# Mutating a minibinder against Mis18-alpha

The target is the Mis18 domain of protein Mis18-alpha from Otolemur garnettii.

Target sequence: PLVFLCSGCRRPLGDSLSWVTNQEDTNCILLRSVSCNVSVDKEQKLSKREKENGCILETLYCAGCSLNLGYVYRCTPRDLDSKRDLFCLSVEAIESYIL

Starting binder: SVEEAAEKLLEALEEFSDDEEDEAILSFFRTLIFIAVENKDAELLKEYYEYAEDNERFKPYAEQLKEEFEEDIEALEEEEENN

In silico complex, binder last:
Amino acid sequence: PLVFLCSGCRRPLGDSLSWVTNQEDTNCILLRSVSCNVSVDKEQKLSKREKENGCILETLYCAGCSLNLGYVYRCTPRDLDSKRDLFCLSVEAIESYIL
Amino acid sequence: SVEEAAEKLLEALEEFSDDEEDEAILSFFRTLIFIAVENKDAELLKEYYEYAEDNERFKPYAEQLKEEFEEDIEALEEEEENN
Repeated sequence: PLVFLCSGCRRPLGDSLSWVTNQEDTNCILLRSVSCNVSVDKEQKLSKREKENGCILETLYCAGCSLNLGYVYRCTPRDLDSKRDLFCLSVEAIESYIL
Repeated sequence: SVEEAAEKLLEALEEFSDDEEDEAILSFFRTLIFIAVENKDAELLKEYYEYAEDNERFKPYAEQLKEEFEEDIEALEEEEENN
């Protein structure tokens, strides 16, 4: 198992028990749930990625240091419904530790 | 590694502002509990509890988490006795 800490302030963000998959084309991990240290910016944005056409996202940031952590899928087209409400954490924004 | 994760968490916790939310501080301790349980290390779990209990700043959180610590310590010690 792994734990994931914020690279900016080392607050715990989640662990591999919530892990769904890696998303290599965005260099991120997808988690079913995250800790209270992950805050969501309520301003919704359209995904600019061709593979995510029609997705509406909300930005994730660290509650402790405001580092951008990635995004959460809020609205998805039918062919991407499996991603709805999953948290996409950028590998560059986290530190992973093997237990 | 387990040691690196715990070290980073404890360092961040000691730098934590007193005006932060209780849930944020609890998240550090719950992660330390997770680390010890996944490593099947009852002695380490006792050390984390004592760290919190011996520190006036964190003692209220140790009291809040007391059942979590005690239940996991007991479960891990029971596994050791059955092996």

Every structure and outcome below is computed, so the comparisons reflect predictions rather than measured affinities.

## Round 1: p.Ser1Gly/p.Glu38Ile

The binder's N-terminal Ser1 grazes target Tyr97 and Ile98, while its Glu38, in helix 2, rests on target Pro1. Following these mutations, predicted binding is essentially unaltered, and the starting design stays.

Ile38 reaches target Leu99 as well as Pro1, and binder Lys8 no longer sits near the like-charged target Arg10. However, binder Phe34 loses target Val3, so gains and losses may cancel.

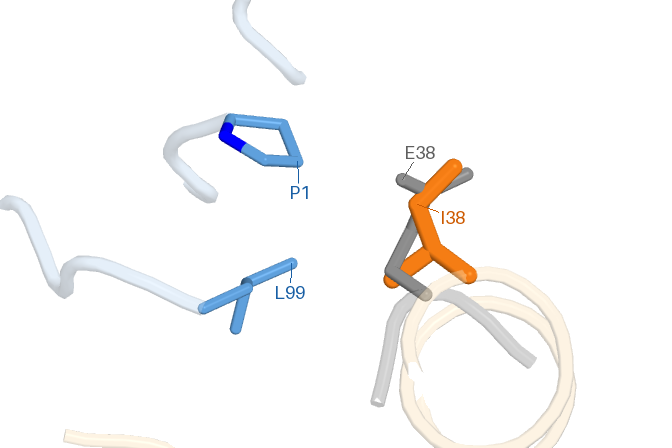
Close-up of p.Glu38Ile with target Pro1 and Leu99, showing the old side chain in gray, the new in orange and target residues in blue. Each close-up shows one of several predicted models, with close polar atoms joined by dashes; the text goes by what most predictions agree on, which may be fewer bonds.

## Round 2: p.Phe16Leu/p.Phe28Tyr

Both binder phenylalanines lie against target Arg11: Phe16 from a loop, and Phe28 from helix 2, where it also covers target Pro12. This form is predicted to perform better than the starting design and becomes the best design so far.

Tyr28 keeps both partners, while Leu16 only skims Arg11. Binder Ala12 now meets target Arg10, and binder Lys8 is clear of it. Tyrosine plausibly suits this spot by keeping a ring against proline while adding polarity near arginine, but neither mutation is tested alone.

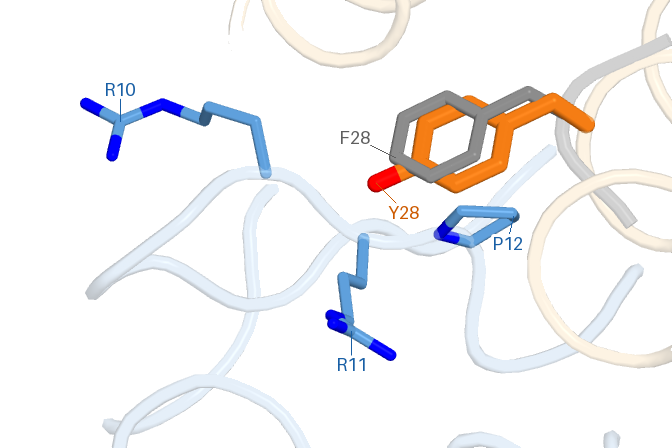
The p.Phe28Tyr site with target Arg10, Arg11 and Pro12.

## Round 3: p.Val2Ala/p.Glu38Ile/p.Tyr49Phe

In the binder, Val2 of helix 1 contacts target Leu99, Glu38 contacts target Pro1, and Tyr49 of helix 3 has no lasting target partner. The variant wins slightly on predicted affinity, and all three mutations carry forward.

Ala2 keeps Leu99 and gains a backbone-to-backbone hydrogen bond with target Ile98. Ile38 offers Pro1 a nonpolar surface, and Phe49 stays off the interface. Either interface change could contribute.

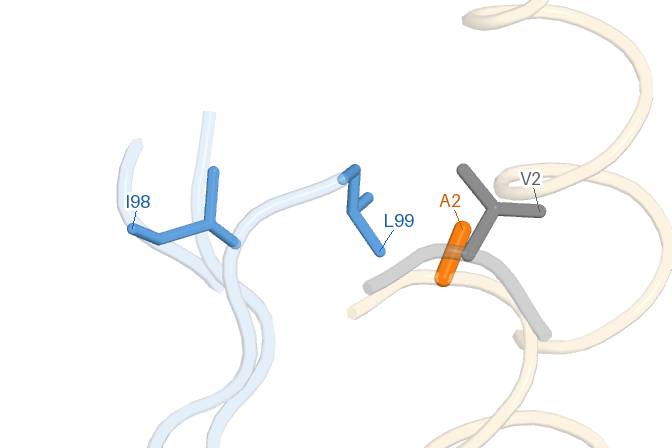
The p.Val2Ala site with target Ile98 and Leu99.

## Round 4: p.Ser1Tyr/p.Ser27Tyr/p.Ile35Met

Binder Ser1 sits at the fringe of the interface. In helix 2, Ser27 hydrogen-bonds to target Asn37 and Ile35 leans on target Leu99. With these mutations, predicted binding is sharply reduced, and they are dropped.

The binder cannot be placed reliably, so there are no new contacts to interpret. Replacing a small hydrogen-bonding serine with a bulky ring is one possible cause among three changes.

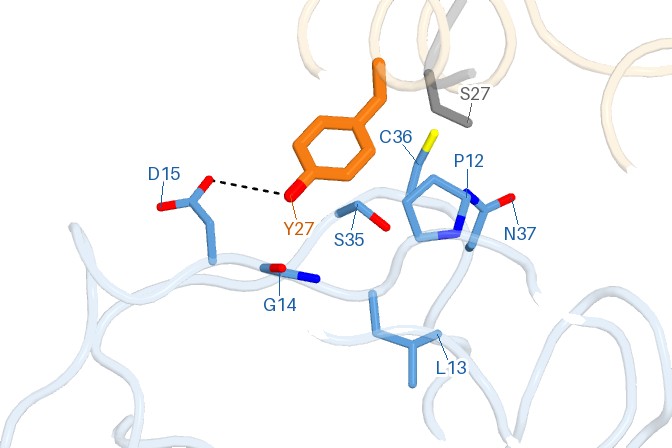
The p.Ser27Tyr site with target residues including Pro12, Ser35 and Asn37.

## Round 5: p.Leu9Trp/p.Phe34Met/p.Ile38Met

Binder Leu9, in helix 1, bridges target Leu5 and Pro12. In helix 2, Phe34 spans target Val3, Asp15, Leu17 and Leu99, and Ile38 touches target Pro1. This form is predicted to perform far worse than the best design so far and is discarded.

No dependable bound arrangement emerges. Tryptophan may be too large at position 9, or flexible methionine may poorly replace the broad face of Phe34.

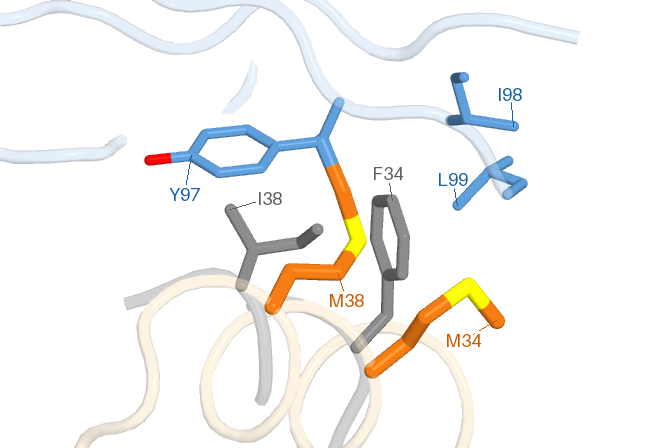
The p.Phe34Met/p.Ile38Met sites with target Tyr97, Ile98 and Leu99, the earlier binder superimposed on the new model.

## Round 6: p.Ser1Leu/p.Leu9Val

Binder Ser1 brushes target Tyr97 and Ile98, and binder Leu9 sits against target Leu5 and Pro12. The variant loses heavily on predicted affinity, so the round 3 design stands.

Val9 holds Leu5 but no longer reaches Pro12. Leu1 settles on Ile98, and binder Ile38 and Asn39 engage target Leu99, the latter through a hydrogen bond to its backbone. These additions apparently cannot compensate, perhaps because valine is too short.

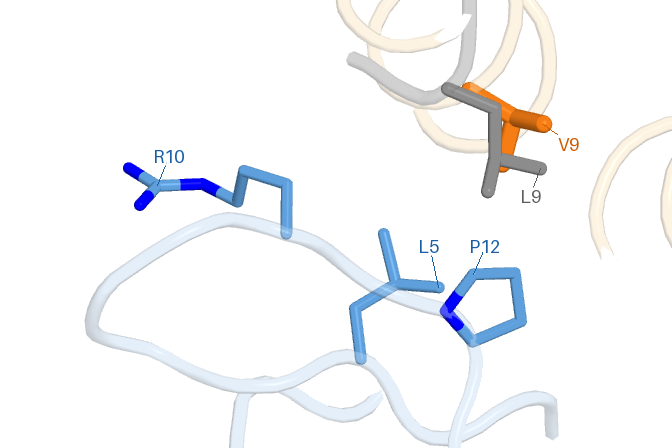
The p.Leu9Val site with target Leu5, Arg10 and Pro12.

## Round 7: p.Glu15Lys/p.Glu79Ala

Neither binder Glu15, in helix 1, nor Glu79, in helix 4, touches the target consistently. Following the mutations, predicted binding is slightly enhanced, and both are kept.

The new residues also lack steady partners, so contacts do not explain the gain. A less negative overall charge might play a part.

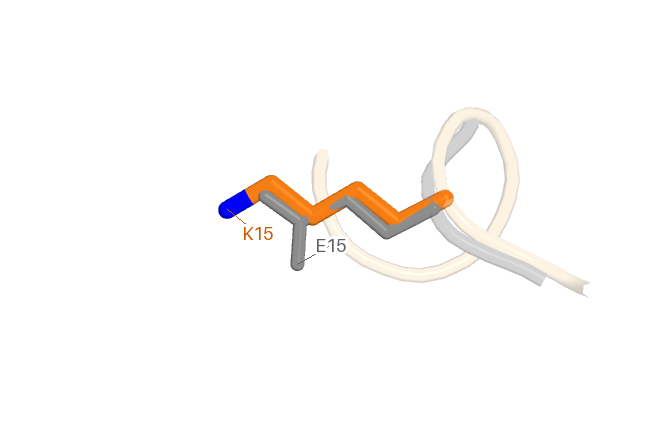
The p.Glu15Lys site, with no target residue near enough to draw.

## Round 8: p.Ser1Ile/p.Leu9Val

Binder Ser1 still makes only glancing contact, and binder Leu9 still spans target Leu5 and Pro12. This form is computed to perform far worse than the best design so far and is set aside.

Ile1 lies against target Tyr97 and Ile98, and binder Tyr28 hydrogen-bonds to target Arg11. But Val9 again misses Pro12, and binder Ala2 loses its backbone bond. Valine is the shared suspect, although both rounds also put a bulky hydrophobic residue at position 1.

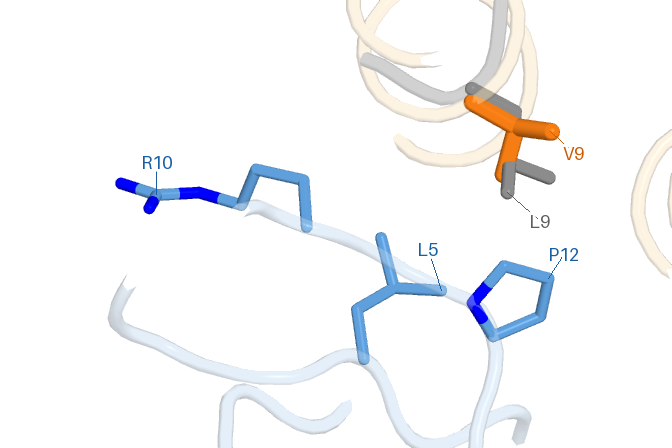
The p.Leu9Val mutation beside target Leu5, Arg10 and Pro12.

## Round 9: p.Ala2Val/p.Tyr28Phe/p.Phe34Glu

Binder Ala2 engages target Ile98 and Leu99, Tyr28 covers target Arg11 and Pro12, and Phe34 contacts target Asp15, Leu17 and Leu99. The variant loses badly on predicted affinity and is not retained.

Its placement is uncertain. Since the first two mutations restore starting residues, suspicion falls on Glu34, which would bring a negative charge to two leucines and an aspartate.

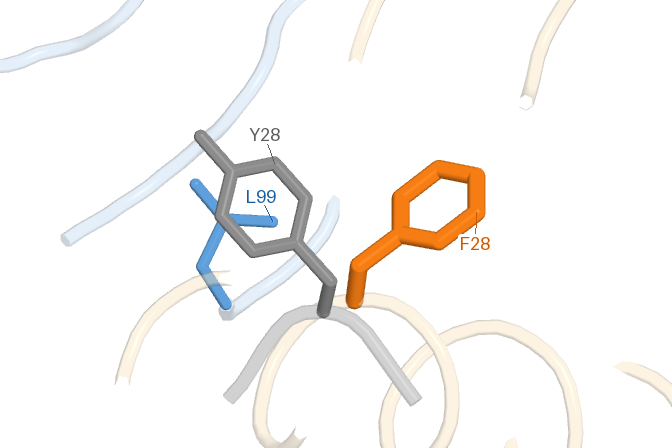
The p.Tyr28Phe site with target Leu99, the earlier binder superimposed on the new model.

## Round 10: p.Ala2Val/p.Leu16Ile/p.Ser27Thr

Binder Ala2 bonds to the backbone of target Ile98, Leu16 skims target Arg11, and Ser27 hydrogen-bonds to target Asn37. After these mutations, predicted binding is greatly reduced, and the round 7 design stays.

Val2 preserves the backbone bond, which therefore does not require alanine. Ile16 has no steady contact, and Thr27 trades the Asn37 bond for contact with target Pro12. Binder Ile38 gains target Leu99, while binder Lys8 again nears target Arg10. The lost hydrogen bond and renewed repulsion are plausible costs.

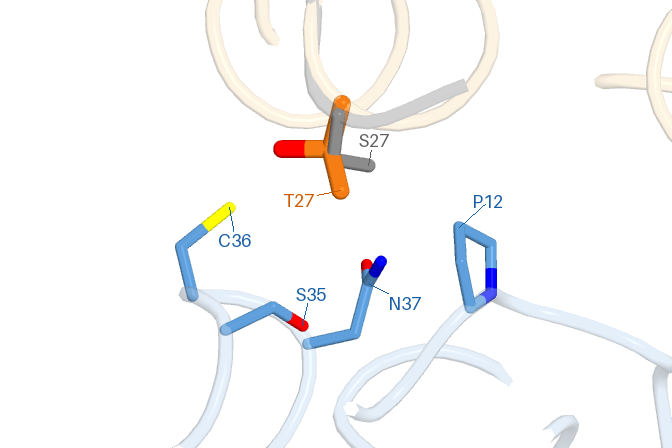
The p.Ser27Thr site with target Pro12, Ser35, Cys36 and Asn37.

## Round 11: p.Ser1Gly/p.Glu50Ser

Binder Ser1 grazes target Tyr97 and Ile98, while Glu50, in binder helix 3, has no regular target contact. This form is predicted to perform better than the best design so far and replaces it.

Gly1 and Ser50 gain no partners, though binder Thr31 now reaches target Val3. A subtle shift in fit may help, but the mutated residues' own contacts offer no explanation.

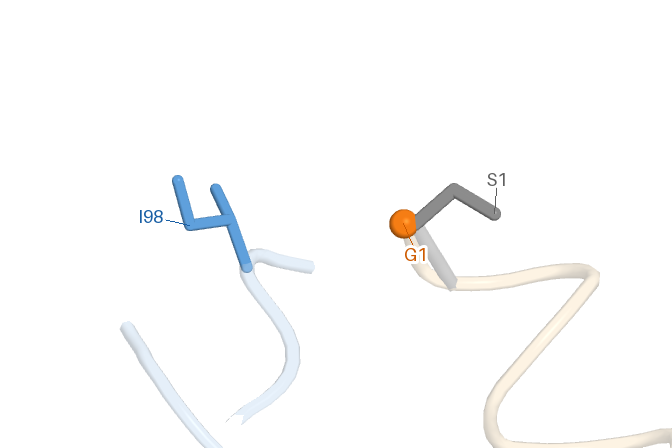
The p.Ser1Gly site with target Ile98.

## Round 12: p.Ala2Phe/p.Ser27Tyr

Binder Ala2 sits against target Ile98 and Leu99, and binder Ser27 bonds to target Asn37. The variant loses on predicted affinity by a wide margin, and neither mutation is kept.

Phe2 retains alanine's contacts. Tyr27 meets target Pro12 and Ser35 but lacks the Asn37 bond. Meanwhile, binder Leu9 loses target Leu5, and binder Thr31 loses target Val3 and Pro12, suggesting that the added bulk pries the surfaces apart.

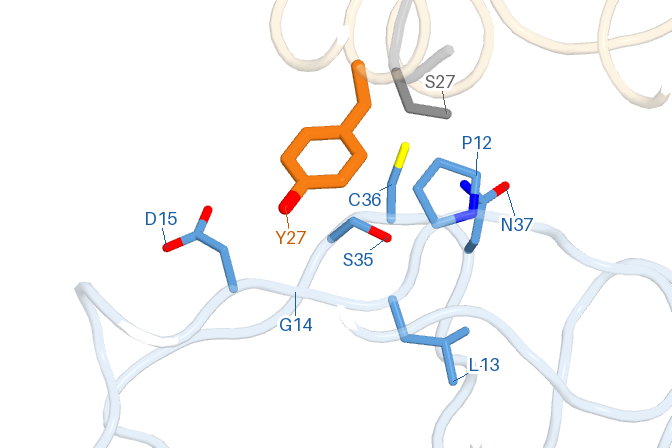
The p.Ser27Tyr mutation beside target residues including Pro12, Ser35 and Asn37.

## Round 13: p.Gly1Ser/p.Asn39Lys

Binder Gly1 lightly touches target Tyr97 and Ile98, and Asn39, in helix 2, brushes target Leu99. Following the mutations, predicted binding is about the same, so the round 11 design remains.

Both replacements stay peripheral, and binder Glu23 loses target Cys36. The tie suggests that glycine alone may not account for the round 11 gain.

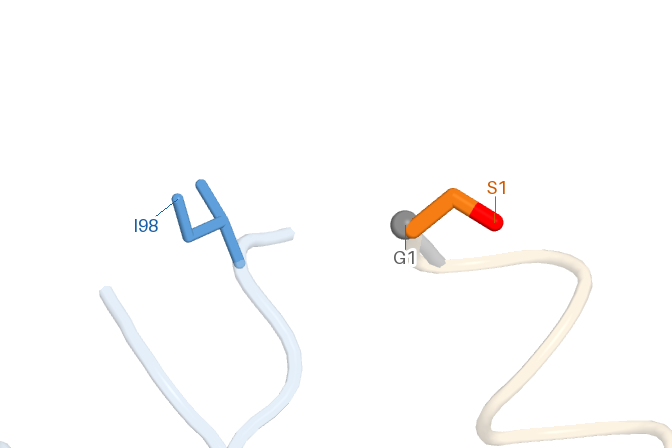
The p.Gly1Ser site with target Ile98.

## Round 14: p.Lys8Ala/p.Glu20Tyr/p.Tyr28Gln

Binder Lys8, in helix 1, lies near target Arg10. The binder's loop residue Glu20 forms a salt bridge with target Arg11, and its Tyr28 covers target Arg11 and Pro12. This form is predicted to perform far worse than the best design so far and is dropped.

No trustworthy complex results. Removing both the salt bridge and the ring at position 28 probably outweighs any relief from repulsion.

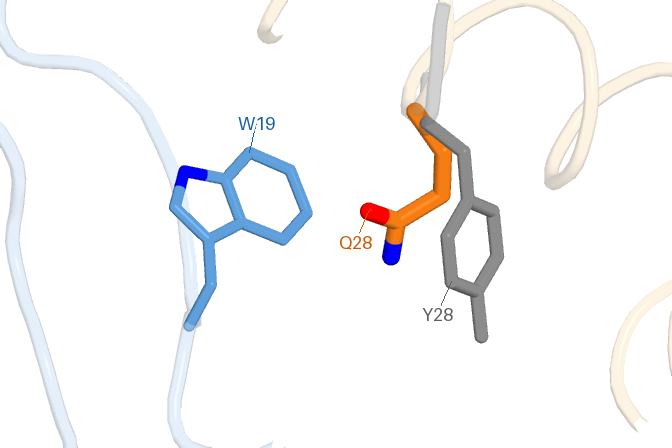
The p.Tyr28Gln site with target Trp19, the earlier binder superimposed on the new model.

## The final design and what the predictions favor

The overall best comes from round 11 and is predicted to bind far better than the start, with a confidently modelled interface. It carries p.Ser1Gly/p.Val2Ala/p.Glu15Lys/p.Phe16Leu/p.Phe28Tyr/p.Glu38Ile/p.Tyr49Phe/p.Glu50Ser/p.Glu79Ala.

Final binder: GAEEAAEKLLEALEKLSDDEEDEAILSYFRTLIFIAVINKDAELLKEYFSYAEDNERFKPYAEQLKEEFEEDIEALEEAEENN

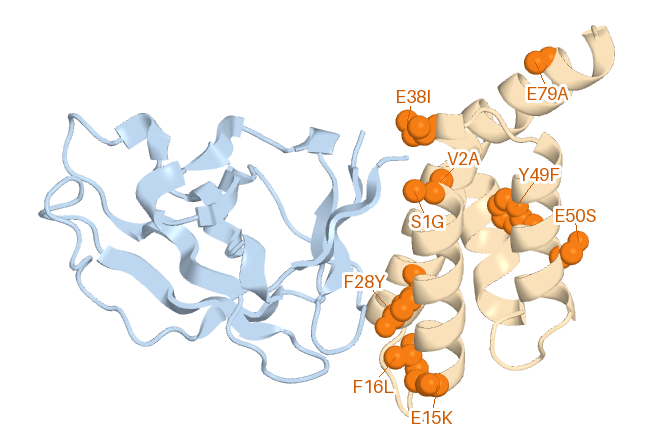
The final complex, with the target pale blue, the binder pale orange and side chains that differ from the start as orange spheres.

Because the mutations come in groups, individual preferences are inferences. The predictions favor a hydrophobic center on the binder: leucine at 9 spanning target Leu5 and Pro12, an aromatic ring at 28 over target Arg11 and Pro12, and phenylalanine at 34 against target Val3, Asp15, Leu17 and Leu99. Binder Thr31, Ile35 and Ile38 extend that surface.

Around it, they favor serine at 27 bonding to target Asn37, glutamate at 20 pairing with target Arg11, and a compact N-terminus whose residue 2 backbone bonds to target Ile98. They argue against resizing the binder's Leu9, enlarging its Ser27, putting a negative charge at 34, or removing its Glu20 and Tyr28 together.